Mutations in an antibody Fv modelled against a Caryophyllales helical-domain protein

The target was a bifunctional inhibitor/plant lipid transfer protein/seed storage helical domain-containing protein from Caryophyllales.

Target sequence: MVVVIGLAQQAHGKPTKVCGVPVSSLSLCLPSVKQPNPPSPSPQCCDVLKPIAQDTEKCLCSYATSPLLGRFGIDKGLFLALPKKCGLPDCPPN

Starting Fv, numbered sequentially along each chain: VH: EVKLHQSGAELVNPGASVKISCKAPGYLKNTPIMEWVKQRPGHGLEWIGEIDEENGETNYNEKFKDKATFTADTSSNTAYMQLSSLTSDDSAVYYCAKQSFQYWGQGTTVTVSS VL: DIELTQSPSSMYASLGERVTITCKASQDIDNNLNWFQQKPGKSPKTLIYHSMFLVDGVPSRFSGSGSGQDYSLIISSLEFEDMGIYYCLQIYDPPFTFGGGTKLELK

Structure prediction before any mutation:
């Protein structure tokens, strides 16, 4: 929890960045992390995830327990599967 | 098409309580937030609040904090809203919604007799 | 509380016309806005989420745009089945709030 909060940048009590990437850029990935029938992530979505790749395990995958997933209506399983769909390191099993 | 299934219409006396259920399909199990909404003619739509079905955390609209109580049964993918101390102002159609309001239930009409 | 003001409150349009409905928020809501349709006696049906994305199964004639405080729902070519009331909903900050609705009727 502390590590996750420390990596998020906030304005007006809302995070402005997640894992160093602007939230507005990450919204490009929303269709691919929602049920049903999610499309494959767009090239634009995968491009915004690339800077996170070296820190996927330590940051992005740790958001699986974050309330931010619920706020955006993100499917936890699709969220955890997203890095692999972009050719990035997979999330660890725990 | 309706994605969430709500319990049926209720006709109740003033001062009573009702409990409305909302069952989600299994493919929404990993989106644990269930939303609740009230709709009355002349009052539009009002957000009642939400529950995280996995951990039980709730967030109530201040207007409804003494009226509504949310619970959930994760084994059946079902969330519940109890409305207490019913008055005629509580007569409305109540909706559940999931996945950030993308999918809605069919609605449950509550009629409080005068 | 964040107020949403929809315009127009009602309108008439002909089949095949382009229809634009607007929603103005009282503060920046960072694209956290949904559009949904409700027909008489029916439950809401969400069309657009996060201001711009189509819900699975919604016809491509619907689109959404906007940012900050100003958002639009666009129907590129009106069809008979599109009659009903359209609402915006902000999910930026609790309490989540709804626009007053726009009733769309055939001319």
């Amino acid at each position: 929890m502390v590590v996750v909060i420390g990596l998020a940048q906030q304005a007006h009590g809302k995070p402005t960045k997640v894992c160093g990437v602007p939230v507005s850029s990450l919204s490009l990935c929303l269709p691919s992390v929602k049920q049903p029938n999610p499309p494959s992530p767009s090239p634009q979505c995968c491009d915004v995830l690339k800077p996170i790749a070296q820190d996927t395990e330590k940051c992005l995958c740790s958001y699986a327990t974050s309330p931010l997933l619920g706020r955006f209506g993100i499917d936890k399983g699709l969220f955890l599967a997203l890095p692999k769909k972009c050719g990035l390191p997979d999330c660890p099993p725990n | 098409e309706v994605k969430l299934h709500q319990s049926g219409a209720e006709l109740v006396n003033p001062g009573a309580s009702v409990k409305i259920s909302c069952k989600a399909p299994g493919y929404l199990k990993n989106t644990p937030i269930m939303e609740w909404v009230k709709q009355r003619p002349g009052h539009g739509l009002e957000w009642i609040g939400e529950i995280d079905e996995e951990n039980g955390e709730t967030n109530y609209n201040e207007k409804f904090k003494d009226k509504a109580t949310f619970t959930a049964d994760t084994s059946s993918n079902t969330a519940y809203m109890q409305l207490s101390s019913l008055t005629s102002d509580d007569s409305a159609v109540y909706y559940c919604a999931k996945q950030s309001f993308q999918y809605w239930g069919q609605g449950t009409t509550v009629t409080v007799s005068s | 509380d964040i107020e949403l003001t929809q315009s127009p409150s009602s309108m008439y349009a002909s089949l095949g016309e382009r229809v634009t409905i607007t929603c103005k928020a009282s503060q920046d809501i960072d694209n956290n806005l949904n559009w949904f349709q409700q027909k008489p006696g029916k439950s809401p049906k969400t069309l657009i989420y996060h201001s711009m994305f189509l819900v699975d199964g919604v016809p491509s004639r619907f689109s959404g745009s906007g940012s900050g405080q100003d958002y639009s729902l666009i129907i590129s070519s009106l069809e008979f089945e599109d009659m009903g009331i359209y609402y915006c909903l902000q999910i930026y900050d609790p309490p989540f709030t709804f626009g007053g609705g726009t009733k769309l009727e055939l001319k």

All structures and outcomes reflect how a prediction model saw the interface, and none was measured in a laboratory.

Mutant 1 combined VH Y27Q, T31V, P32D and Y103S. In the starting design, Y27 and Y103 lay against target P36, Y103 hydrogen-bonded to the target Q35 backbone, T31 touched target D75, and P32 had no lasting contact. The mutant came out ahead in the prediction and became the parent. D32 formed a salt bridge with target K76 and V31 reached target G73 as well as D75, while Q27 only grazed the target and S103 lost contact. Elsewhere, VH E50 paired with target R71, VH S100 met target F72, and VH V2 covered target P36. Better charge pairing may have helped, but no single mutation could be credited.

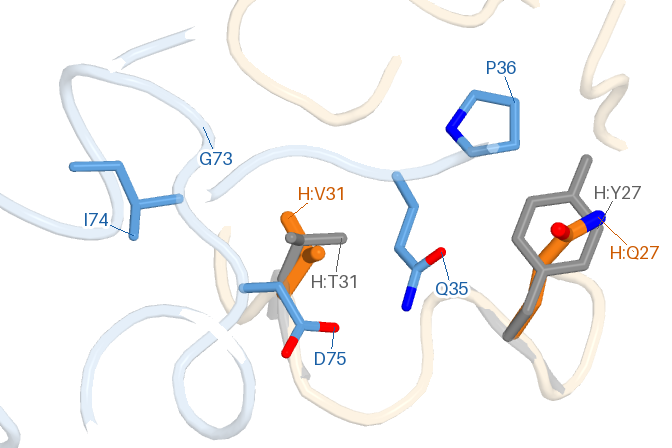
VH T31V and Y27Q near target Q35, P36, G73 and D75, with old side chains gray, new ones orange and target residues blue. The close-ups each come from a single predicted structure, whose polar contacts are dashed; the text counts only contacts that most of the models share.

Mutant 2 carried VH D32Y with VL Y49F, F53L and I91L. D32 had paired with target K76, Y49 had rested on target K34, F53 had covered target S27, L30 and P31, and I91 had brushed target R71. It came out far behind the parent in the prediction, with no reliable binding pose. Losing a charge pair and an aromatic face over the target helix could both have contributed.

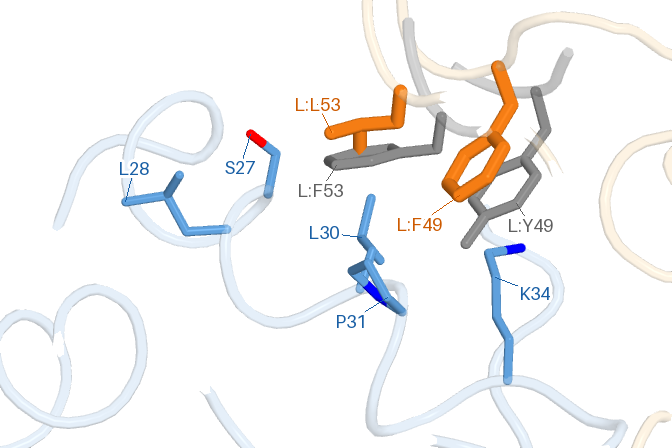
VL F53L and Y49F beside target S27, L30, P31 and K34.

Mutant 3 made one change, VH L28S, at a CDR-H1 leucine that leaned on target Q35. The prediction put it far behind, and the Fv could not be placed with confidence. Serine is small and polar, so the leucine's bulk probably supported either this contact or the shape of the loop.

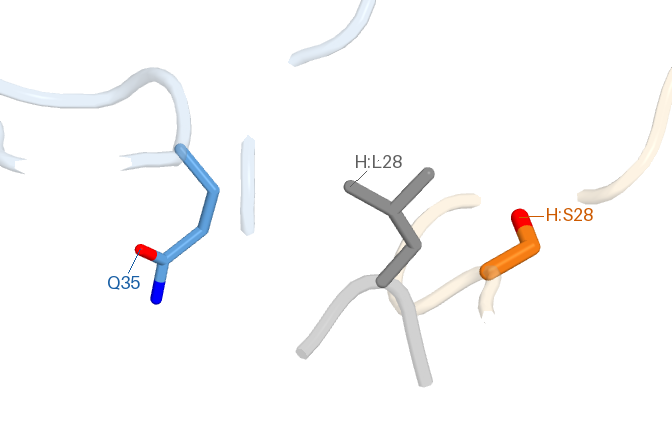
VH L28S beside target Q35.

In mutant 4, VH N30W, D32W and E50H replaced a residue bonded backbone to backbone with target K76 and the acidic partners of target K76 and R71, respectively. This combination fell far behind in the prediction and had no dependable pose. Removing the acids opposite a basic surface, or crowding CDR-H1 with tryptophans, might explain the result.

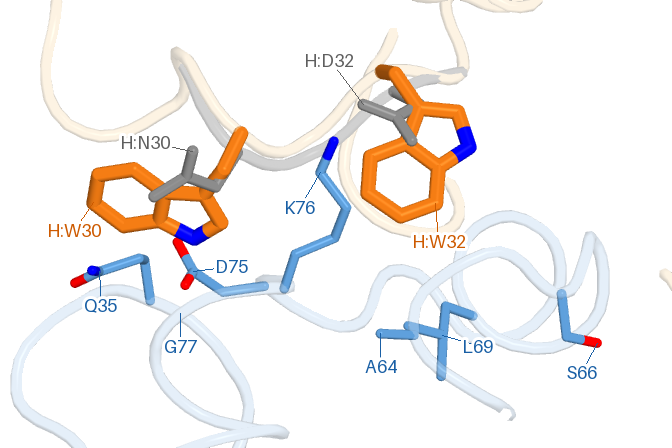
VH N30W and D32W overlaid on the parent's pose, near target D75, K76 and G77.

Mutant 5 joined VH D32P and Q102V with VL N32S. In the parent, D32 paired with target K76, Q102 hydrogen-bonded to target K34, and VL N32 skimmed target F72. The mutant finished far behind in the prediction. Its pose shifted: P32 merely touched target K76, V102 hardly reached target K34, and S32 made no lasting contact. VH V31 also left target G73, and VH S100 left target R71 and F72. Trading polar partners of the lysines for nonpolar side chains may have loosened the fit.

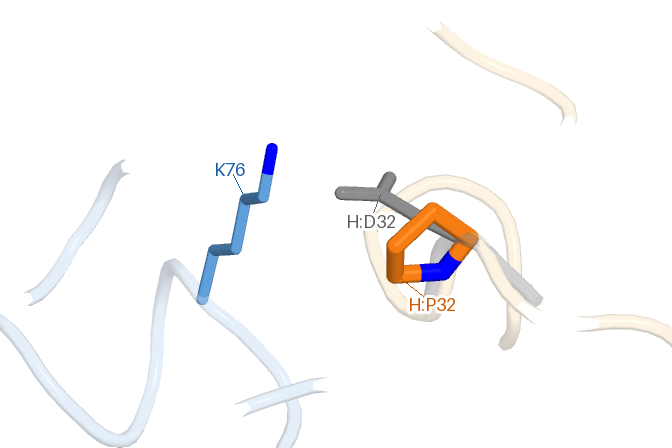
VH D32P beside target K76.

Mutant 6 was VL Y49H, at the framework tyrosine lying against target K34. It came out far behind in the prediction, without a trustworthy pose. A tyrosine ring offers a broad surface to the hydrocarbon stem of lysine, and the smaller, more polar histidine was presumably a poor substitute.

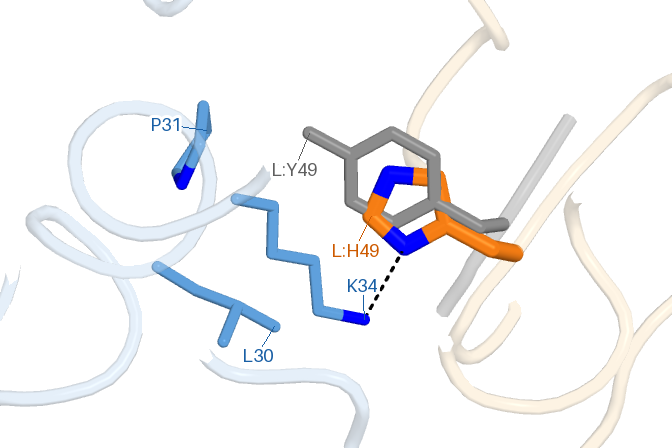
VL Y49H near target L30, P31 and K34.

Mutant 7 introduced VL Y92R in CDR-L3, where the tyrosine touched target K14 and bonded to it through its own backbone. The prediction placed this mutant ahead, making it the new parent. R92 bonded to the target K14 backbone through both main chain and side chain. VL N32 and the VL I91 backbone also gained hydrogen bonds to that lysine, although VL D93 lost its salt bridge to it. Despite the like charges, a long, flexible hydrogen-bond donor seemed to suit this target loop better than a ring.

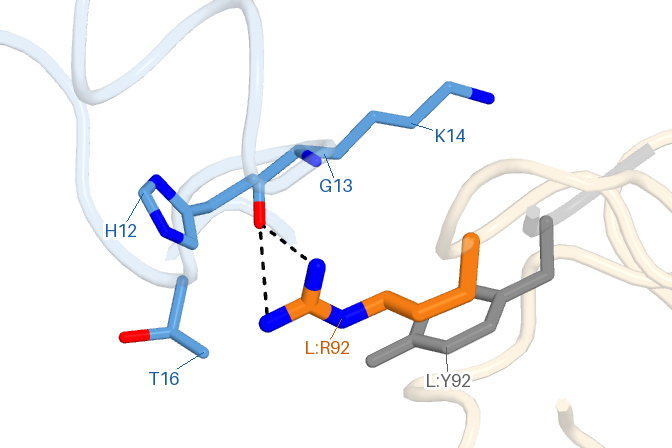
VL Y92R beside target H12, G13, K14 and T16.

Mutant 8 combined VH N30S, V31A, Q99R and S100P. N30 had bonded to the target K76 backbone, V31 had touched target G73 and D75, Q99 had bonded to the target Q35 backbone, and S100 had engaged target R71 and F72. In the prediction it came out far behind, and no convincing pose emerged. Proline may have distorted CDR-H3, and arginine added positive charge near target K34, but these effects could not be separated from those of the smaller CDR-H1 side chains.

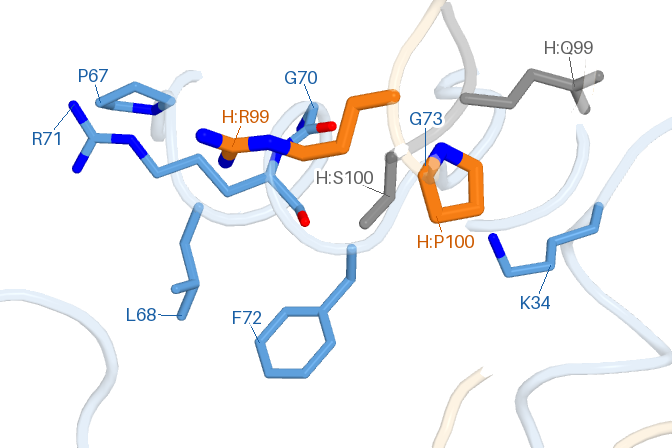
VH S100P and Q99R overlaid on the parent's pose, near target K34, R71, F72 and G73.

Mutant 9, VL I91N, altered a residue whose backbone bonded to target K14. It came out behind the parent in the prediction. N91 kept that bond, and VH L28 and Q99 even gained contact with target Q35, so the contacts did not explain the decline.

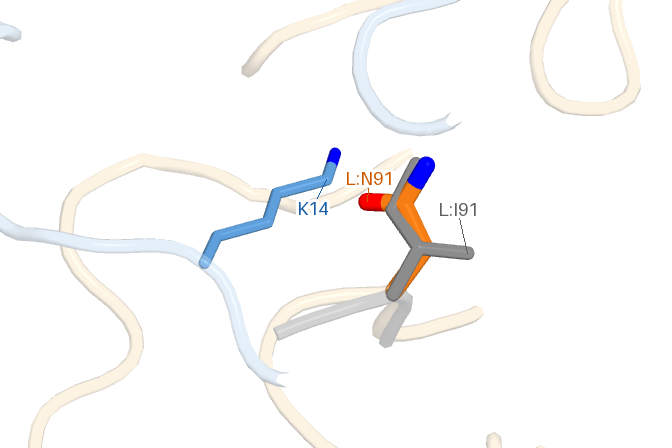
VL I91N beside target K14.

Mutant 10 carried VL R92F, replacing the arginine that touched target K14 and bonded to its backbone. The prediction left it behind the parent. F92 still touched the lysine but made no hydrogen bonds to it. Both aromatic residues had thus trailed arginine, suggesting that polar bonding mattered more here than ring surface.

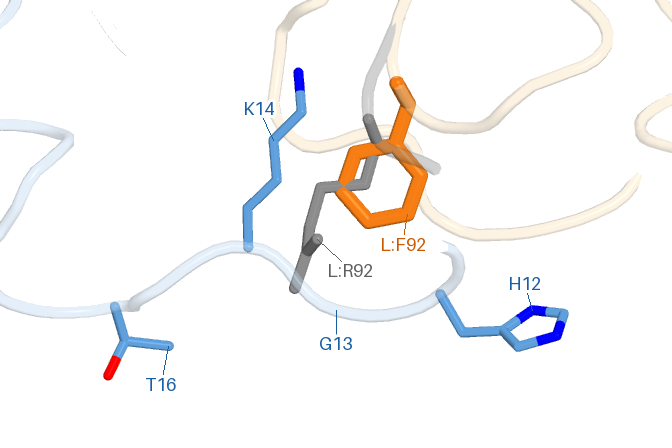
VL R92F beside target H12, G13, K14 and T16.

Mutant 11 brought together VH E50Y and VL H50I, D56Q and R92Y. The original residues had, respectively, paired with target R71, rested on target S27 and L30, bonded to target N37, and bonded to target K14. The set came out far behind in the prediction, with its placement unresolved. It undid the favorable mutation at VL 92 and removed an acid facing target R71, so several losses may have added up.

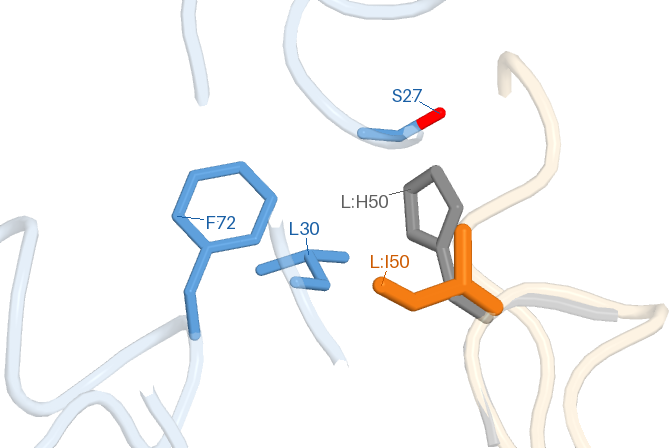
VL H50I overlaid on the parent's pose, near target S27, L30 and F72.

Mutant 12 contained VH L28N and N30V with VL Y49N and F53W. L28 had grazed target Q35, N30 had bonded to the target K76 backbone, Y49 had lain against target K34, and F53 had covered target S27, L30 and P31. Far behind in the prediction, this mutant yielded no credible pose. Polar replacements at VH 28 and VL 49 had each been damaging alone, making those mutations plausible causes.

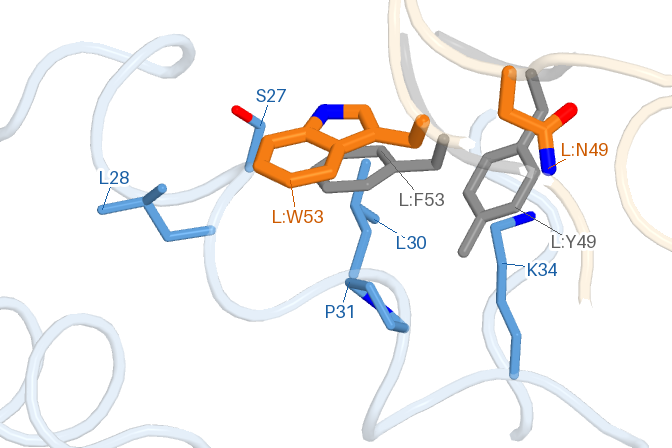
VL F53W and Y49N overlaid on the parent's pose, near target S27, L30, P31 and K34.

Mutant 13 combined VH I33L, D52Y and S100N. I33 had touched target G70, D52 had scarcely reached target P67, and S100 had touched target F72 and bonded to the target R71 backbone. This mutant came out ahead in the prediction and became the parent. L33 contacted target G70 and R71, Y52 lay on target P67 and hydrogen-bonded to R71, and N100 kept only the target F72 contact. VH N59 gained target H12 and VH Q102 bonded to the target Q35 backbone. Fuller coverage of the helix around target R71 probably helped, though the mutations were not tested separately. VH D32 lost its salt bridge to target K76, so that pair appeared dispensable here.

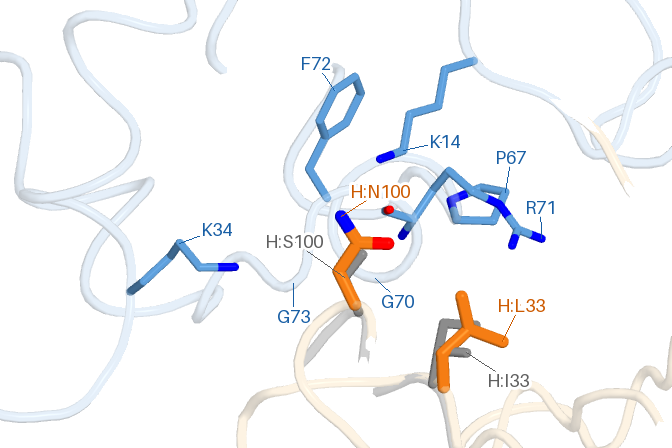
VH S100N and I33L near target P67, G70, R71 and F72.

Mutant 14 carried VH N30W and N100Q with VL D93Q. N30 had bonded to the target K76 backbone, N100 had rested on target F72, and D93 had lightly touched target G13 and K14. The prediction put it far behind and settled on no reliable pose. Larger side chains at VH 30 and 100 may have crowded the interface, although the lost acid near target K14 could also have mattered.

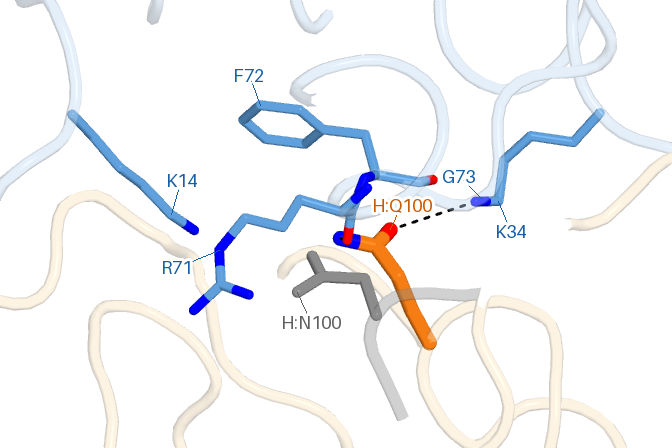
VH N100Q near target R71, F72 and G73.

Mutant 15 comprised VH L28F and N30R with VL R92S. L28 had leaned on target Q35, while N30 and R92 had bonded to the backbones of target K76 and K14, respectively. It came out behind in the prediction. R30 kept the backbone bond, touched target G77 and added a salt bridge to target D75, and S92 still bonded to target K14. However, F28 only grazed target Q35, and VH V2, N59 and Q102 lost their respective contacts with target P36, H12 and the Q35 backbone. These scattered losses may have outweighed the new charge pair.

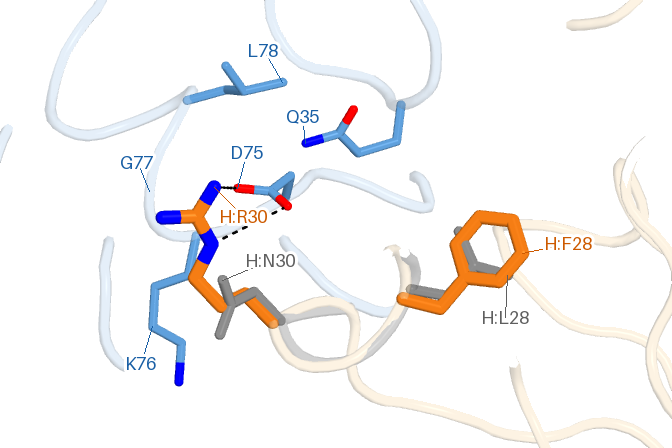
VH N30R and L28F near target Q35, D75, K76 and G77.

Mutant 13 was the best design overall, coming out far ahead of the start in the prediction with a confidently modelled interface. It carried VH Y27Q, T31V, P32D, I33L, D52Y, S100N and Y103S, together with VL Y92R.

Final sequence: VH: EVKLHQSGAELVNPGASVKISCKAPGQLKNVDLMEWVKQRPGHGLEWIGEIYEENGETNYNEKFKDKATFTADTSSNTAYMQLSSLTSDDSAVYYCAKQNFQSWGQGTTVTVSS VL: DIELTQSPSSMYASLGERVTITCKASQDIDNNLNWFQQKPGKSPKTLIYHSMFLVDGVPSRFSGSGSGQDYSLIISSLEFEDMGIYYCLQIRDPPFTFGGGTKLELK

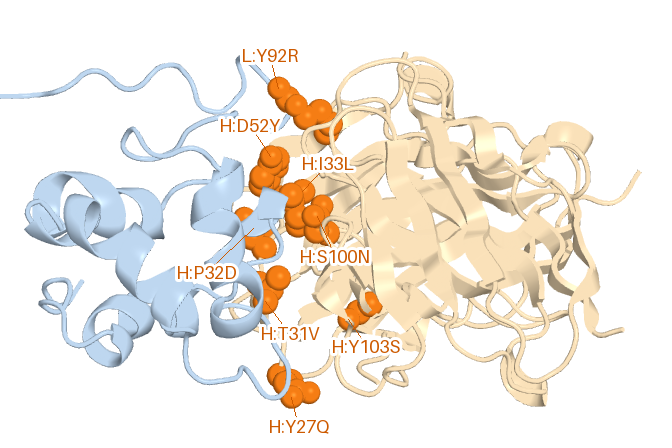
The final complex, with the target pale blue, the Fv pale orange and side chains differing from the start as orange spheres.

Taken together, the predictions favored a binder that surrounded target R71 with acids at VH 35 and 50, a tyrosine at VH 52, and nonpolar contacts from VH L33 and VL F96. At target K14 they favored hydrogen bonding from VL N32 and CDR-L3, with arginine preferred to aromatics at VL 92 and isoleucine to asparagine at VL 91. The target segment from K34 to N37 was best met by VL Y49 and VH L28, with hydrogen bonds from VH Q99, VH Q102 and VL D56. The favored design also kept VL H50 and F53 on the target helix around L30, VH N100 on target F72, and VH N30 and V31 along target G73 to K76, although these positions were varied only in combination. The clearest changes to avoid were smaller, polar replacements for VH L28 or VL Y49. Combinations that removed VH E50 or put tryptophan at VH 30 also fared very poorly in the predictions, with the individual blame unresolved.